Interface mutations in a minibinder against a Leptospira STAS domain protein

Target sequence: MSETPETIEITPDLATLFNDYYAFRTVLMDAVAKKPKNIVLNLGGIPMMNSVAISSLVWFLKNARSQGISCTISAIHPDLLNTFEILNLKEYLDAQ

Starting minibinder, 64 residues: SKREERIRKLAWNLADELLPAVKKAKKEGDKFAMEDFSLFLDVLENAYDSESFKEYIKKIRGIL

This is the structural model for those sequences.
């Protein structure tokens, strides 16, 4: 199937994250459902996430890893990285 | 310290944001969201060591 890519790249839209909590989760779920070999997240433009978005990201990293999907965070905004450090979420970042 | 104040403020703000989302997920029967939120509640509970905050997390978890 030509629609089963080796790599899916996700660059979340900042406005969508703030205005539609569900949209980010849907994008992540759709990507996992396609069962690519790799998913690349670009979080360089996202200085913060609300609780729903962080919840979705944590679930996504755990779920994709359990299926053998390689998850790489290609960039992460320094403020968001600091949030993950404070929350002790670095282990989820390493789930790649 | 400033570090502890940042952790406290972040933890409480995130929990406050999560509460209405938990209520909505429960009301709508969104089991995927409920699973996500259950995992994140564990993260929050471990991020800030305060008895009042842990009681708040327990209250939110009780909705699920």

The site on the STAS domain protein is mostly helical. Target residues I54, I86, L87 and L89 offer hydrophobic surface, while N50, S51, S55 and S56 offer polar groups, joined by aromatic Y22 and W59 and positively charged R25. In the starting binder, helix 1 runs from I7, against target I86, to E17 and L18, against target S51. Helix 2 sets F40 among target S51, I54, S55 and L87, and pairs D36 with target R25. All structures and outcomes here are computed, not measured, and may not reflect real binding.

Round 1 introduces I7Y+D30I+A33D+D36W into the binder and is predicted to destabilize the complex greatly. Binder W36 touches only target W59, giving up the salt bridge to R25, and binder loop residue I30 cannot keep the hydrogen bond to target Y22. Binder D33 picks up both partners, and Y7 still meets target I86. The new polar contacts apparently do not compensate, though no single mutation can be blamed. The starting design remains the running best.

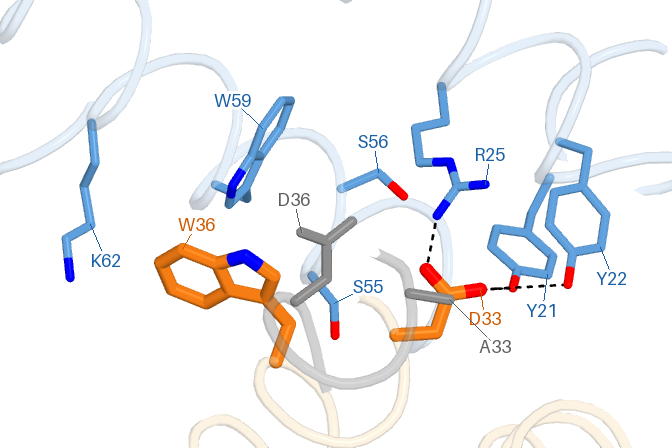
Binder mutations D36W and A33D, with old side chains in gray and new ones in orange, beside target residues in blue, including Y21, Y22, R25 and W59. Throughout, dashed lines are the polar contacts of just the one model drawn; the text follows the consensus of the predictions, so the two can differ.

In round 2, the predicted binding of the L44M variant underperforms the running best. Binder L44, on helix 2, only grazes target L87, and methionine makes no lasting contact. Elsewhere, binder F32 leaves target R25 while binder D36 gains hydrogen bonds, so the contacts do not clearly explain the decline.

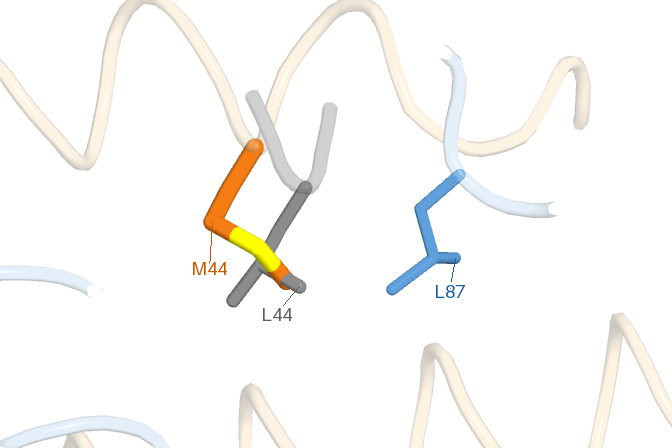
Binder mutation L44M, shown with target L87.

Round 3 tests L39A, and the result is improved predicted binding. This helix 2 position lies at the rim, brushing target K62 before and after. Binder D42 now forms a salt bridge with that lysine, and binder V43 reaches target L87, suggesting that the shorter side chain lets its neighbours settle against the target. L39A is carried forward.

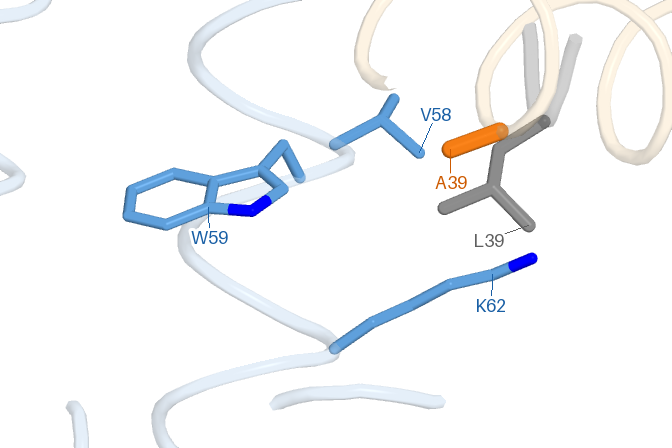
Binder mutation L39A, with target V58, W59 and K62.

In round 4, E17I+V43A is expected to destabilize the complex severely. In the running best, binder E17 hydrogen-bonds to the backbone and side chain of target S51, and binder V43 rests against target V58, L87 and L89. The variant cannot be placed reliably on the target. The isoleucine side chain forms no hydrogen bonds and alanine offers less nonpolar surface, so either change could be responsible.

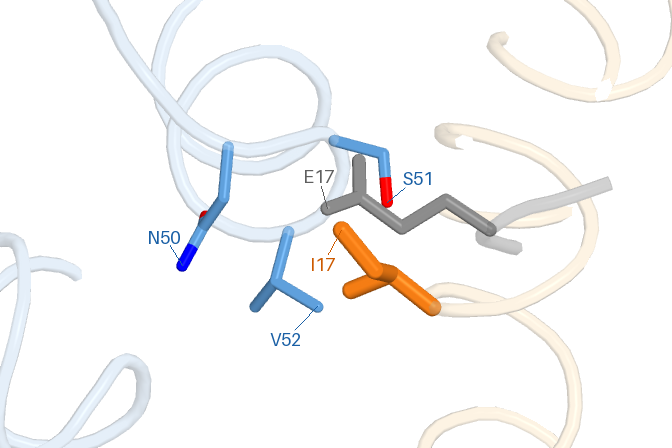
Close-up of binder mutation E17I and target N50, S51 and V52.

In round 5, the modelled binding of the L14F+A39W variant parallels the running best. On binder helix 1, F14 keeps the leucine's contacts and extends to target N50 and T83, while binder W39 lies against target V58 and L89. These gains may be offset by losses, including the hydrogen bond from binder D30 to target Y22 and the contact of binder F32 with target R25. Neither mutation is kept.

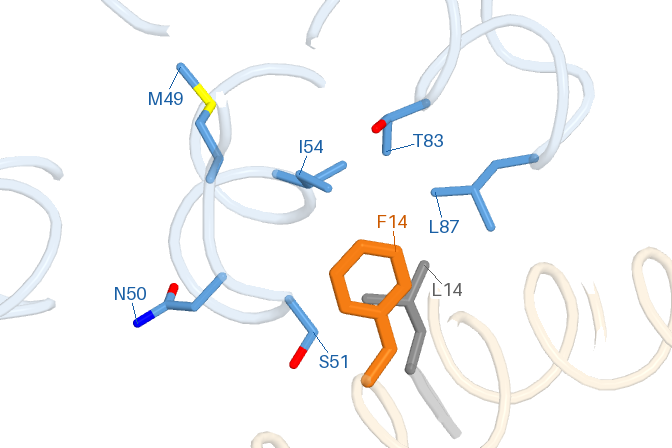
Binder mutation L14F among target residues including N50, S51, I54, T83 and L87.

Round 6 combines I7M+L10F+L14F+E17Y and gives much poorer predicted binding. The original helix 1 residues engage the target from I86 and T83 across to S51, and no dependable arrangement emerges for their replacements. Since L14F is tolerated in round 5, the accumulated bulk or the loss of the binder's E17 carboxylate is a likelier cause than that mutation alone.

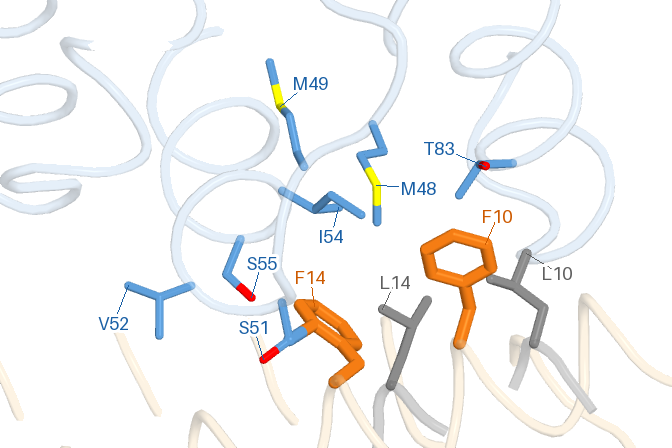
Binder mutations L14F and L10F, with target residues including M49, S51, I54 and T83.

In round 7, D36A+F37Y is predicted to stabilize the complex. Binder A36 stays against target S55 and W59 but surrenders the salt bridge to R25, which passes to binder D30. Binder Y37 covers target V52 and S55, as phenylalanine did. The arginine thus keeps an acidic partner, but other contacts lapse, including the bridge from binder D42 to target K62, and the source of the gain is unclear. Both mutations join L39A in the running best.

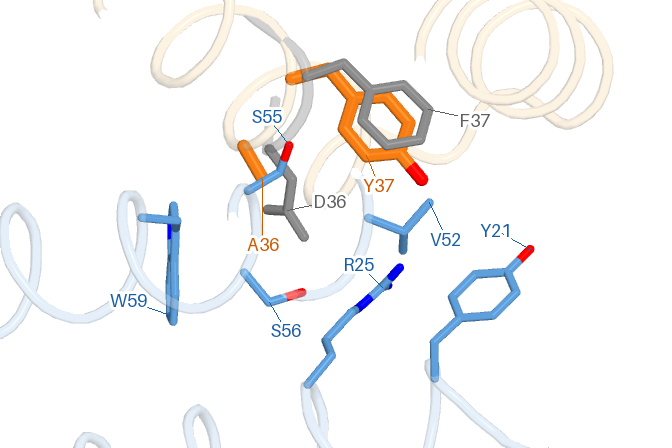
Binder mutations D36A and F37Y, facing target residues including R25, V52, S55 and W59.

In round 8, the computed binding of the D30A+Y37V+A39I+F40M variant falls far below the running best. Binder A30 loses the salt bridge to target R25, and binder V37 no longer reaches target V52 or S55. Binder M40 keeps target I54 and S55 but not S51 or L87. Although binder I39 gains target V58 and W59, removing an acid and both aromatic rings probably costs more.

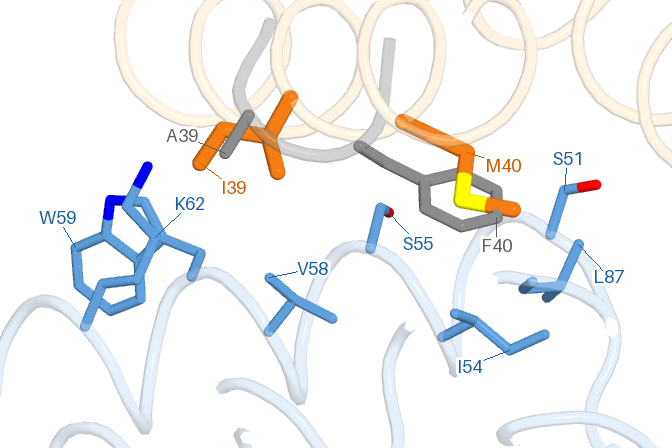
Binder mutations F40M and A39I, shown with target S51, I54, S55, V58, W59, K62 and L87.

Round 9 tests I7M+L18E, with poorer predicted binding as the result. Binder M7 meets target I86 as isoleucine did. Binder E18 adds hydrogen bonds to target S51 and S55, but binder L14 and E17 each lose a bond to that same S51. The glutamate may simply trade one polar contact for another while paying to bury a charge.

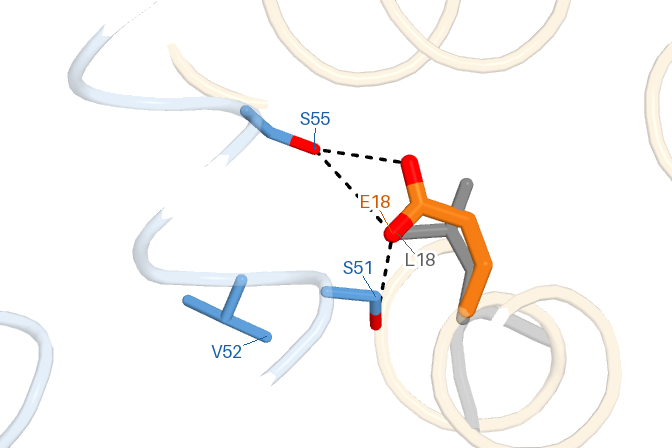
Binder mutation L18E beside target S51, V52 and S55.

In round 10, A36Y+V43A is expected to destabilize the complex markedly. Binder Y36 touches the same target residues as alanine, S55 and W59, while neighbouring binder E35 loses its contact with the tryptophan. Binder A43 withdraws from target L89, which binder F40 now meets. Crowding at position 36 and lost hydrophobic contact at 43 are both plausible causes.

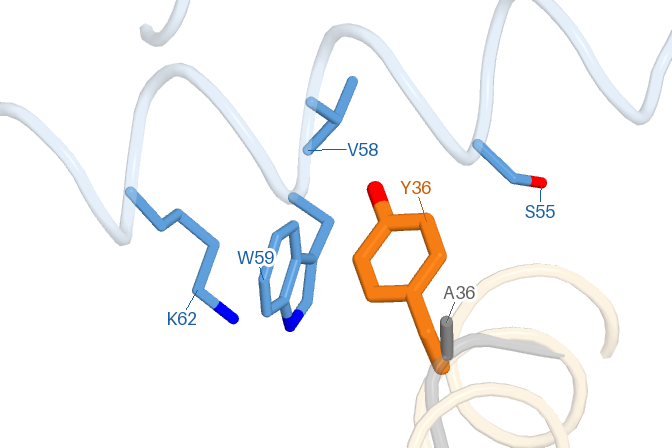
Binder mutation A36Y and target S55, V58, W59 and K62, with the old binder superimposed on the new pose.

In round 11, the predicted binding of the A21Q+Y37F variant roughly matches the running best. On binder helix 1, Q21 rests on target V52, which alanine only skims. Binder F37 retains target V52 and S55, while binder F40 loses target L87. The tyrosine hydroxyl therefore seems dispensable, although the paired mutation leaves some doubt. The running best is unchanged.

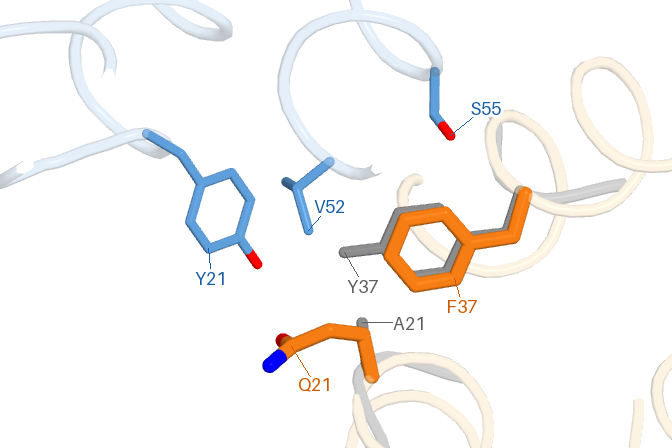
Binder mutations Y37F and A21Q, with target Y21, V52 and S55.

Round 12 introduces A11M+K24E+F32E+A36E and yields improved predicted binding. Binder E36 keeps the alanine's contacts, takes over the salt bridge to target R25 from binder D30, and hydrogen-bonds to target S55 and S56, including the S56 backbone. Binder E32 exchanges the phenylalanine's contacts with target R25 and M29 for a hydrogen bond to W59. On binder helix 1, M11 reaches target L87, which alanine did not, and binder E24 makes no persistent contact. Carboxylates suit the target's arginine, hydroxyl and indole donors, and methionine suits its leucine, but the individual contributions cannot be separated. All four mutations are carried forward.

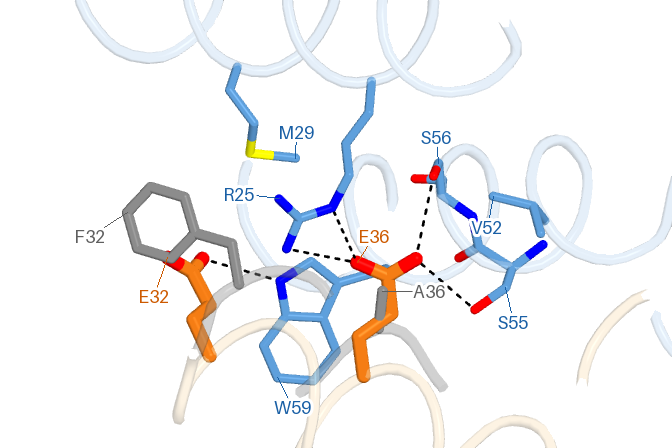
Binder mutations A36E and F32E, facing target residues including R25, M29, S55, S56 and W59.

In round 13, I7N+E36L is predicted to destabilize the complex. Binder L36 still lies against target S55, S56 and W59, but cannot form the glutamate's hydrogen bonds or salt bridge, and binder E32 and E35 both release target W59. The lost polar network is a likely cause, even though binder D30 returns to target R25. Placing the binder's polar N7 against target I86 may also contribute.

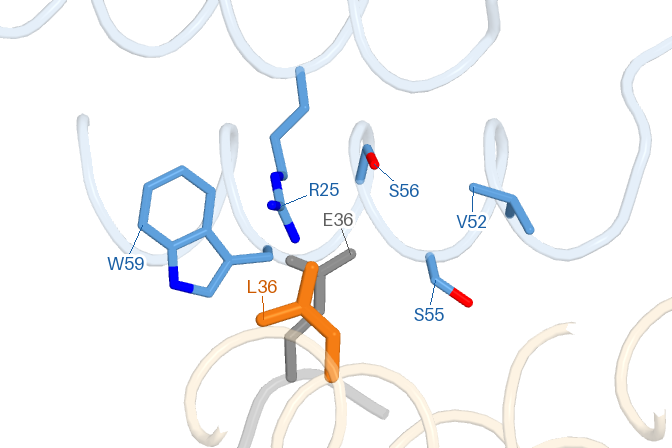
Close-up of binder mutation E36L and target R25, V52, S55, S56 and W59.

In round 14, the modelled binding of the E32R+E36D variant underperforms the running best. Binder D36 retains only target W59, and binder R32 leans on that ring without the former hydrogen bond. Aspartate at 36 reaches target R25 in the starting design, so its shorter length is not a full explanation. The positive charge introduced at 32, near the target arginine, may also disturb the arrangement.

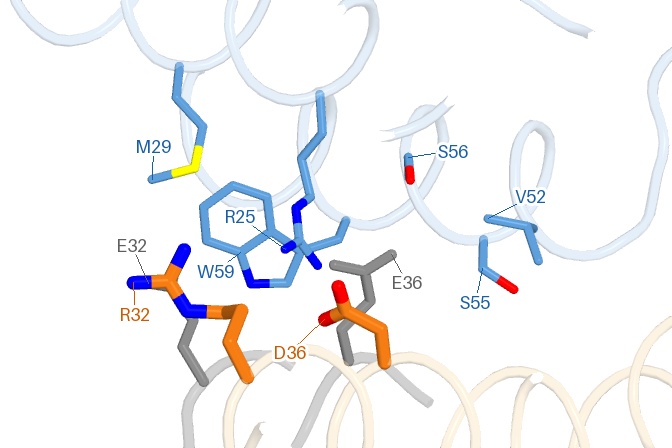
Binder mutations E36D and E32R, with target residues including R25, S55, S56 and W59.

Round 15 tests E35F alone, and predicted binding is far poorer. Binder E35, on helix 2, lies against target W59 in the running best, and the variant has no trustworthy placement. An aromatic ring might seem a natural partner for tryptophan, yet glutamate is strongly preferred here, for reasons the contacts do not reveal.

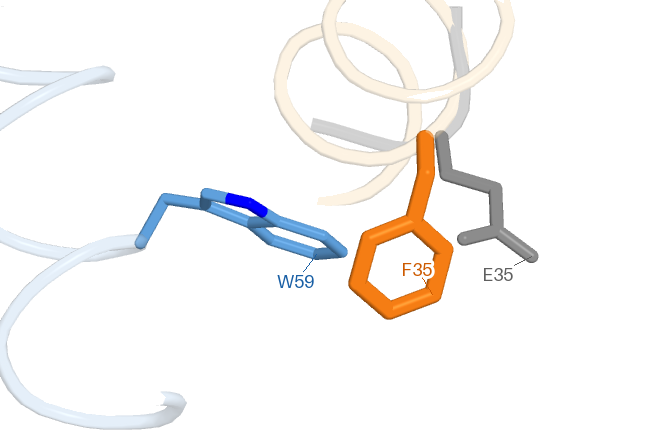
Binder mutation E35F and target W59, with the variant superimposed on the earlier design's pose.

In round 16, L18Y+A21M+E36I+V43L is expected to destabilize the complex substantially. Binder Y18 gains a hydrogen bond to target S55, binder M21 settles on target V52, and binder L43 keeps target L89. Binder I36, however, touches target R25, S55 and W59 without polar bonds, and binder E32 and Y37 lose target W59 and S55, respectively. As in round 13, loss of the glutamate's network is a plausible cause, though it is not isolated.

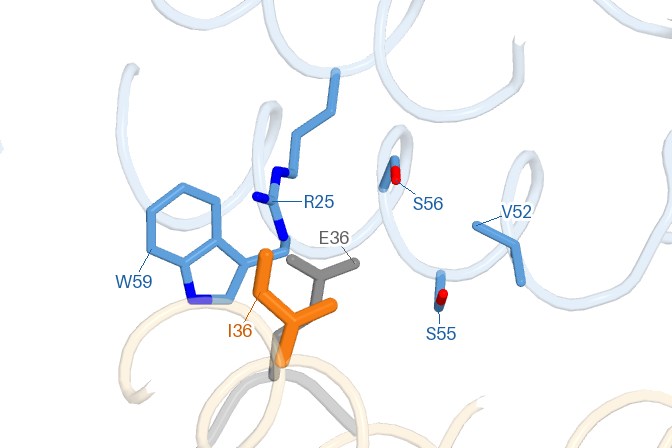
Binder mutation E36I beside target R25, V52, S55, S56 and W59.

The overall best is the round 12 design, A11M+K24E+F32E+D36E+F37Y+L39A relative to the start. It has a confidently modelled interface and is predicted to bind far better than the starting design.

Final sequence: SKREERIRKLMWNLADELLPAVKEAKKEGDKEAMEEYSAFLDVLENAYDSESFKEYIKKIRGIL

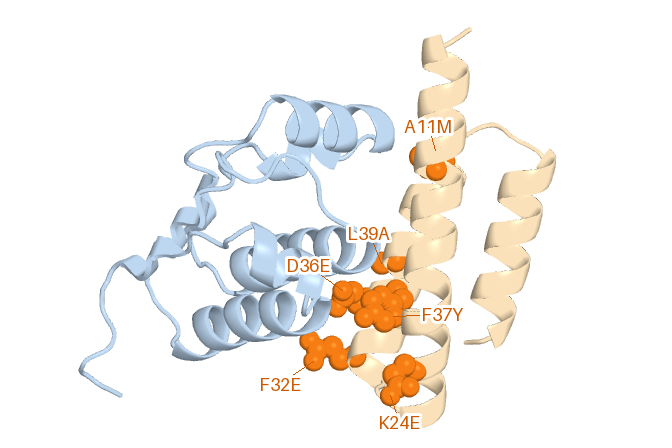
The whole final complex, with the target pale blue, the binder pale orange and the side chains that differ from the start as orange spheres.

The predictions favor a binder that meets target I86, L87 and L89 with nonpolar side chains at positions 7, 10, 11, 14, 43 and 47. Around target S51 and S55, they favor binder E17 for hydrogen bonding, leucine at 18 and aromatic rings at 37 and 40. Facing target R25, S56 and W59, they favor glutamates at binder 32, 35 and 36, and every improved design supplies that arginine with an acidic partner. At the rim, alanine is preferred to leucine at binder 39. Single mutations argue against E35F and L44M. Combined mutations argue, less directly, against large hydrophobic or aromatic residues at 36, replacing E17 and shortening V43, and they show that added contacts alone do not ensure better predicted binding.